The binder covers a surface built from strands and loops around a stretch of alternating greasy and polar residues, with a lysine-bearing helix at one edge. This surface belongs to a DUF4369 domain-containing protein from Sphingobacterium. The binder is a helical miniprotein of 91 residues.

Target sequence: MKSNYFILLFLLITISTTGGIYGQVRVVEKAEREIYRSGKNTAYEIGSFELKNGQRKIYFRDCNEKENKLSFGEVILQSQQDFDYLYTVITDGFNQKVDLPIKIDLGDSYLFLHYDKVIGATILQIGHAYKNTPYKKMLSTTLSKKDINKLFEK

Starting binder: DSEEIEKEFIKLLRKYLKNNSKEDLHDLLQFLKDNKDQSADRFFRILEVLEEEFDEEEDADDDDDDDDMTKEQKYVKDLKELKELFKKLKQ

A model of the two together, with the target as the first chain:
């Protein structure tokens, strides 16, 4: 009646010519699931990931880098609710006349939403800066509403 | 400052797309020339994103092509032409 021990023992046999229980299979927990990635290996790279415990990560290559040095902004949202709320804030900004960047407090950092209108179209850049180094602000590539929908799995 | 350069580019681009004048085109291309070593790729990205935004409103409901292009189709055409002109200037 302990049939799952046979399965586990079978796995150990296939792996453990090295000696018993100590050399056995360990389950490695997946750290991330990719939601979206655009511009892979380019200066315009941006993407989003689902982390364990429901956290979400948004990352982007810094478009303000003067030198040819790789620099990435990274933003961690603590929950799916925070991630979904950020989506509503961003999409609401596409529908509004925004003269100044929208500033969002993430705890140890700020997120900035820079909108520009060109005729009837709106474009966005996302900015990020840690509170302890506010002048080291990173800016994403220019983003469409379609890019935002993909980043947030919408 | 690169943020100020992008704001000025967008201002010139808006003016050209709205008025479609030769003077506005000249001003826009001259601005590109003055900033191409620093910002050309960012200008291209802006043009691509705007083209996508205008094309996203594509005419699912537009079943006839009487009456000439829609405004959005005109903007897409103008943006595509600008991208070609920018490629020539980068050389």
């Amino acid at each position: 009646m302990k049939s799952n021990y046979f399965i586990l023992l079978f796995l150990l046999i296939t792996i453990s010519t090295t000696g018993g229980i100590y050399g056995q299979v360990r389950v490695v927990e997946k750290a991330e699931r990719e939601i979206y990635r655009s511009g892979k290996n380019t200066a315009y790279e941006i993407g989003s990931f689902e982390l364990k415990n429901g956290q979400r990560k948004i990352y982007f290559r810094d478009c303000n880098e003067k030198e040819n040095k790789l620099s990435f902004g990274e933003v961690i949202l603590q929950s799916q609710q925070d991630f979904d709320y950020l989506y509503t804030v961003i999409t609401d900004g596409f529908n509004q006349k925004v003269d100044l960047p929208i500033k969002i407090d993430l705890g140890d950092s700020y997120l900035f939403l820079h909108y520009d209108k060109v005729i009837g179209a709106t474009i966005l850049q996302i900015g990020h800066a840690y509170k302890n180094t506010p002048y080291k602000k990173m800016l994403s590539t220019t983003l469409s509403k379609k890019d935002i929908n993909k980043l947030f799995e919408k | 400052d690169s943020e100020e350069i992008e704001k000025e580019f967008i201002k010139l681009l808006r003016k050209y797309l709205k008025n479609n004048s030769k003077e506005d085109l000249h001003d826009l291309l001259q601005f590109l020339k003055d900033n191409k070593d620093q910002s050309a790729d960012r200008f291209f990205r802006i043009l691509e994103v705007l083209e996508e935004e205008f094309d996203e409103e594509e005419d699912a409901d537009d079943d006839d092509d009487d009456d000439d292009m829609t405004k959005e189709q005109k903007y897409v055409k103008d943006l595509k032409e600008l991208k070609e002109l920018f490629k020539k200037l980068k050389q």

All structures and binding outcomes here come from computation, not experiment. Each design makes replacements in the baseline, the best binder so far.

## Design 1

E53N shortens Glu53 in binder helix 2, which rests against the target's Ser144 and hydrogen-bonds to its Lys145 backbone. What is your verdict for predicted binding: help, hindrance or neither?

Result: A hindrance, so the baseline stands. Asn53 turns to the target's Ala121 and Thr122 backbone. It probably lacks the reach and charge that suit the helix beginning at Lys145.

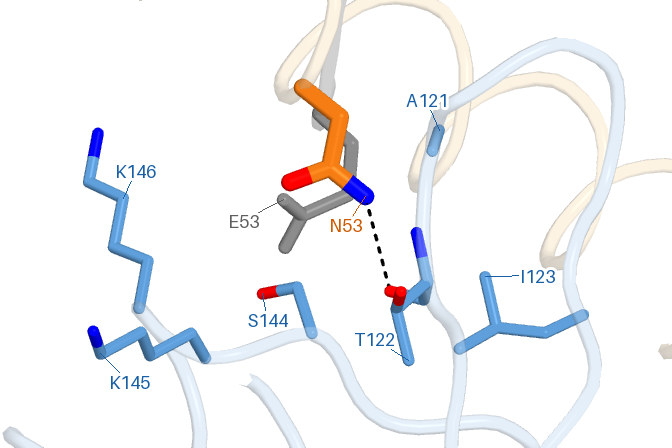
E53N near the target's Ala121 and Lys145, with the old side chain gray, the new one orange and target residues blue. Throughout, dashed lines are the polar contacts of just the one model drawn; only those that persist from model to model count as bonds in the text.

## Design 2

E3D, R42H and V49I come together. In the binder, Glu3 pairs with the target's Lys137, Arg42 hydrogen-bonds to its Cys63 and Asn64, and Val49 touches its Ile123, Thr142 and Ser144. What does this do to predicted affinity?

Result: Lowers it, and the set is dropped. Asp3 loses the salt bridge, His42 moves to the target's Thr141, and Ile49 trades the target's Ile123 for Leu143. No single replacement can be blamed.

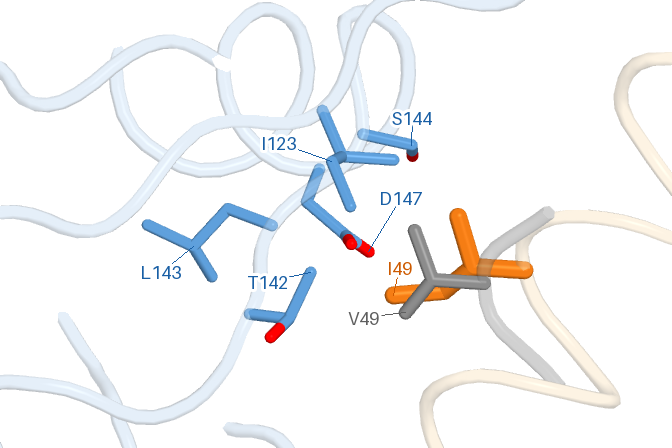
V49I beside the target's Ile123, Thr142, Leu143 and Ser144.

## Design 3

E6Q removes the charge from Glu6 in binder helix 1, which only grazes the target's Gln125. Is predicted binding better, or not?

Result: Better, yes, and this becomes the baseline. Gln6 hydrogen-bonds to the target's Gln125, perhaps because an amide can both donate and accept. The binder's Leu17 also settles against the target's Ile119.

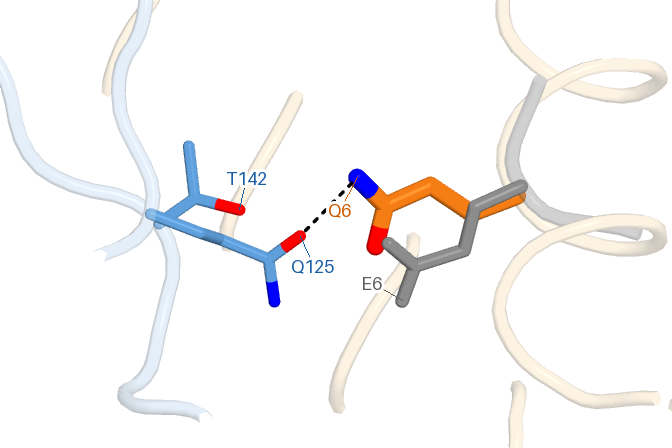
E6Q with the target's Gln125 and Thr142.

## Design 4

R14L and L17G alter binder helix 1, where Arg14 hydrogen-bonds to the target's Lys117 backbone and Leu17 leans on its Ile119. Do they help predicted binding, hinder it, or neither?

Result: A large hindrance, and both are dropped. Leu14 meets the target's Val118 but cannot make the hydrogen bond, and Gly17 hardly reaches Ile119. Glycine may also loosen the helix.

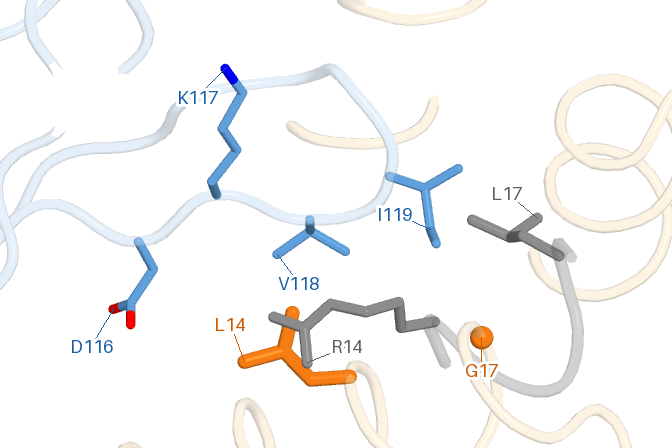
R14L and L17G along the target's Asp116 to Ile119.

## Design 5

R14L now comes alone, replacing the binder arginine that bonds to the target's Lys117 backbone. What happens to predicted affinity?

Result: It falls, so Arg14 stays. Leu14 touches the target's Val118 and Ile119, which apparently does not repay the lost hydrogen bond. The steeper fall in design 4 suggests that L17G carries its own cost.

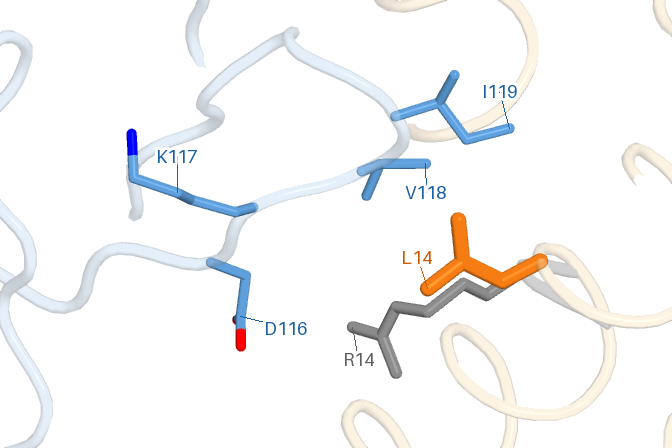
R14L beside the target's Lys117, Val118 and Ile119.

## Design 6

R42A trims Arg42 in binder helix 2, which lies against the target's Cys63 and bonds to its backbone. Does predicted binding improve, or not?

Result: Not better; about unchanged, and the baseline stands. Ala42 only brushes the target's Tyr44. The arginine's contacts may be worth little, or a new hydrogen bond from binder Glu3 to target His114 may compensate.

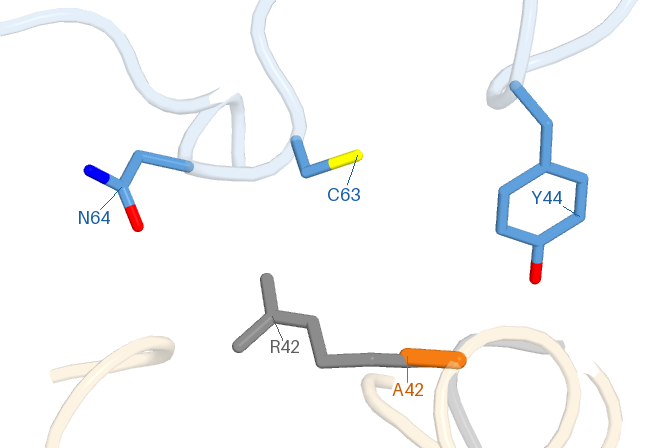
R42A near the target's Tyr44, Cys63 and Asn64.

## Design 7

E57M replaces Glu57 in binder helix 2, which has no lasting contact with the target. For predicted binding, is this a help, a hindrance or neither?

Result: A help, and it is carried forward. Met57 lies over the target's Gly120 and Ala121. These small residues leave exposed surface that a flexible, nonpolar side chain probably covers better than a charged one.

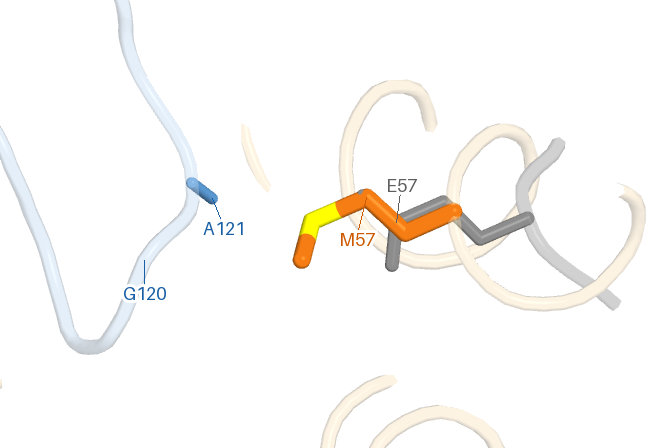
E57M with the target's Gly120 and Ala121.

## Design 8

I10E, K18Y and E53A are combined. The binder's Ile10 touches the target's Asp116, Lys18 its Ile119, and Glu53 its Ser144 and Lys145. What do they do to predicted affinity?

Result: They lower it sharply and are discarded. Glu10 puts negative charge beside the target's Asp116, Ala53 loses the backbone hydrogen bond, and Tyr18 still touches the target's Ile119. The repulsion and lost bond are plausible causes, though neither is isolated.

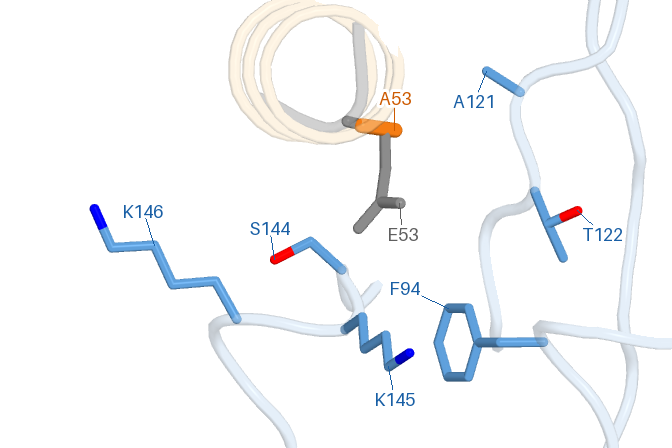
E53A near the target's Ala121, Thr122, Ser144 and Lys145.

## Design 9

E53R reverses the charge of the binder's Glu53, which meets the target's Ser144 and Lys145 backbone. Is predicted binding better afterward?

Result: No, it is worse, and Glu53 stays. Arg53 merely skims the target's Ala121. Arginine cannot accept a hydrogen bond as glutamate does, and the target's nearby lysines may repel it.

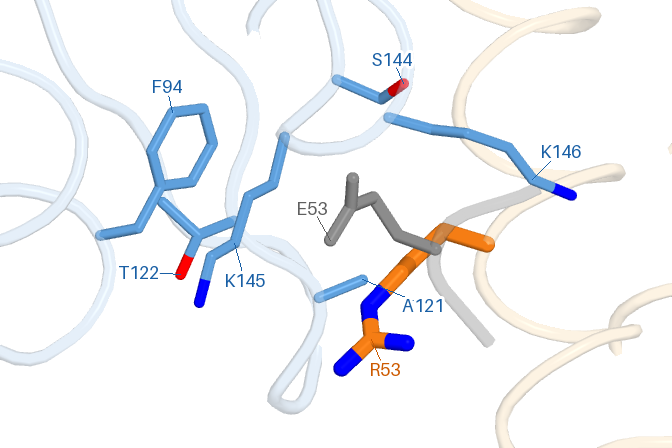
E53R near the target's Ala121, Lys145 and Lys146.

## Design 10

I10L changes the binder residue touching the target's Asp116, while A60N changes one in helix 2 with no persistent target contact. What is your verdict on predicted binding?

Result: A help, and both join the baseline. Leu10 still touches the target's Asp116, and Asn60 stays unengaged. The binder's Arg14 gains contact with the target's Val118, and Arg42 bonds to its Asn64. A subtle reseating is possible, but the contacts do not show which replacement matters.

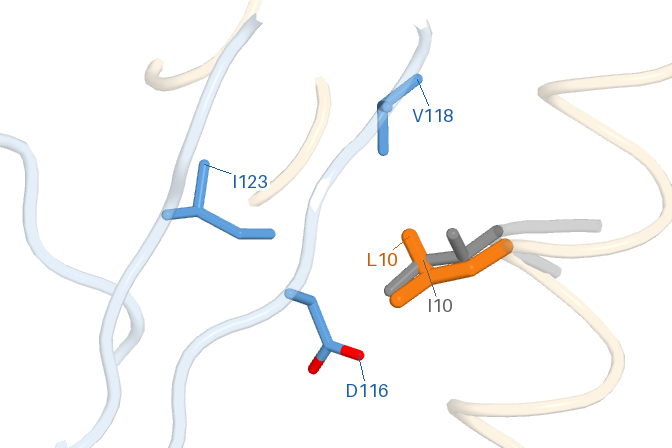
I10L with the target's Asp116, Val118 and Ile123.

## Design 11

S2D adds charge at the start of binder helix 1, where Ser2 hydrogen-bonds to the target's Asn64. How does predicted affinity respond?

Result: It stays about the same, and the baseline is kept. Asp2 sits only loosely near the target's Asn64 and Lys66, suggesting that the serine's bond contributes little.

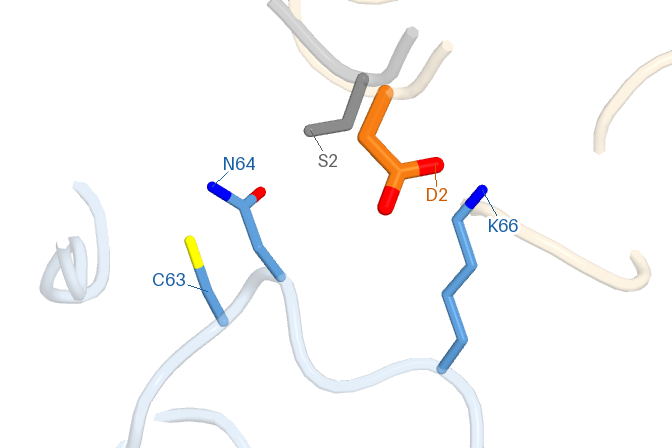
S2D near the target's Asn64 and Lys66.

## Design 12

L10F, L17I and E53W are made together. The binder's Leu10 touches the target's Asp116, Leu17 its Ile119, and Glu53 its Ser144 and Lys145. Is predicted binding better, or not?

Result: Not. It is far worse, and none is kept. Phe10 reaches the target's Val118 and Ile123, Ile17 stays on Ile119, and Trp53 shifts to Ala121 and Thr122. The binder's Leu50 and Met57 lose contacts, so the bulky rings may displace their neighbors, though the blame cannot be divided.

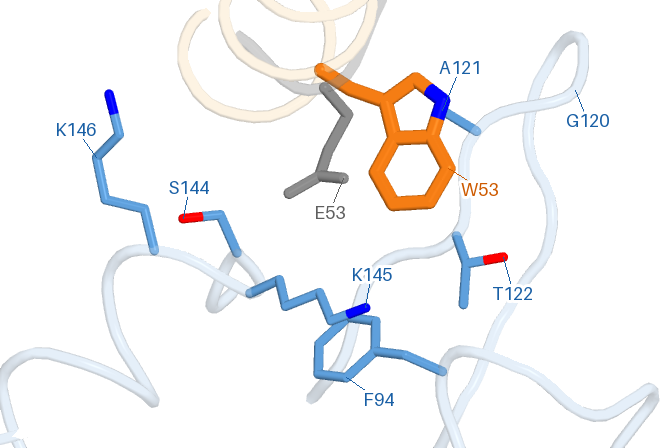
E53W near the target's Ala121, Thr122 and Lys145.

## Design 13

I46E puts an acid in place of Ile46, which sits against the target's Thr142 from binder helix 2. Is this a predicted help, a hindrance or neither?

Result: A large hindrance, so Ile46 stays. The prediction finds no reliable bound arrangement, leaving new contacts unknown. Burying a charge in place of a nonpolar side chain is the likely problem.

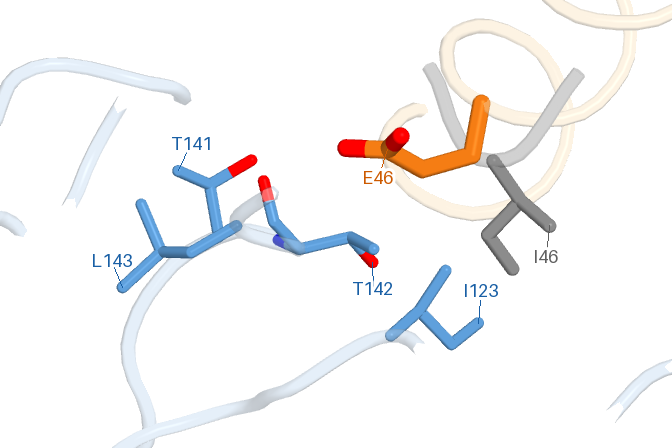
I46E laid onto the baseline's pose, beside the target's Ile123 and Thr142.

## Design 14

S2D is joined by V49A and E52D. The binder's Ser2 bonds to the target's Asn64, Val49 touches its Ile123, Thr142 and Ser144, and Glu52 forms a salt bridge with its Lys146. What does the set do to predicted affinity?

Result: Raises it, and all are carried forward. Asp2 pairs with the target's Lys66, and Ala49 keeps Thr142 and Ser144. Asp52 gives up the salt bridge and lies near the target's negative Asp147, but hydrogen-bonds to its Ser144. Since S2D alone changes little, the shorter side chains may let helix 2 fit better, though neither is tested alone.

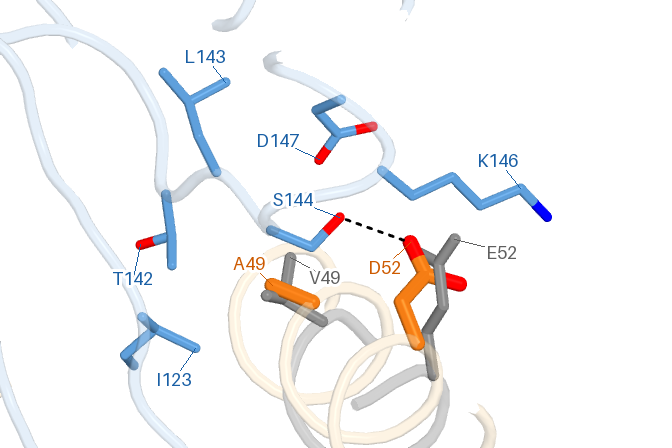
V49A and E52D near the target's Thr142, Ser144, Lys146 and Asp147.

## Design 15

D67E lengthens Asp67, a binder loop residue with no regular target contact. Does predicted binding get better?

Result: Not better; essentially unchanged, so the baseline stands. Glu67 also stays clear of the target, which probably explains the indifference.

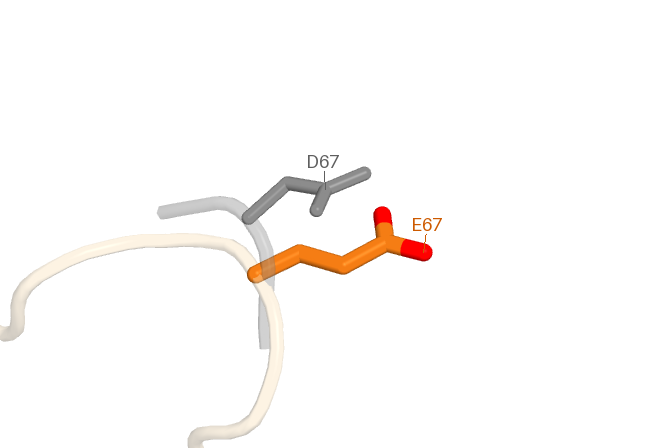
D67E, with no target residue close enough to be drawn.

## What the target wants

Design 14 is the best overall. It carries S2D, E6Q, I10L, V49A, E52D, E57M and A60N, and is predicted to bind far better than the start, with a confidently modelled interface.

Final binder: DDEEIQKEFLKLLRKYLKNNSKEDLHDLLQFLKDNKDQSADRFFRILEALEDEFDEMEDNDDDDDDDDMTKEQKYVKDLKELKELFKKLKQ

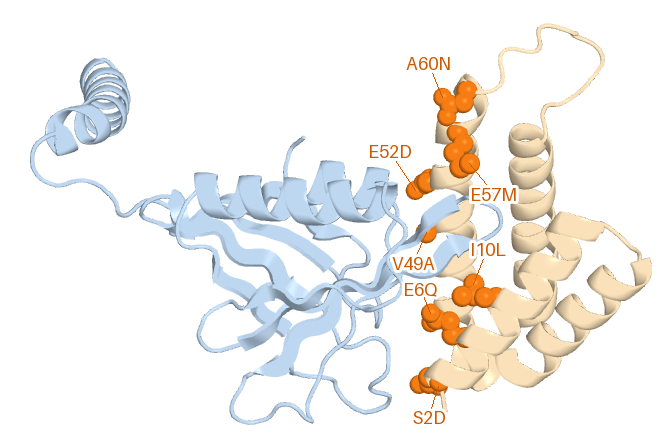
The final complex, with the target pale blue, the binder pale orange and side chains that differ from the start as orange spheres.

The predictions favor nonpolar cover for the target's stretch from Val118 to Ile123, supplied by the binder's Leu17, Leu50, Phe54 and Met57, with Ile46 against the target's Thr142. Around this they favor specific hydrogen bonds: binder Gln6 to target Gln125, Arg14 to the Lys117 backbone, and Glu53 to the Lys145 backbone. Binder Leu10, Ala49 and Asp52 are favored within combinations, while positions 2, 42 and 67 tolerate the single replacements tried.

The predictions argue against an acid at binder position 46, leucine at 14, and giving up Glu53, since every design that replaces it fares worse. Less certainly, they also disfavor glycine at 17 and an acid or bulky ring at 10.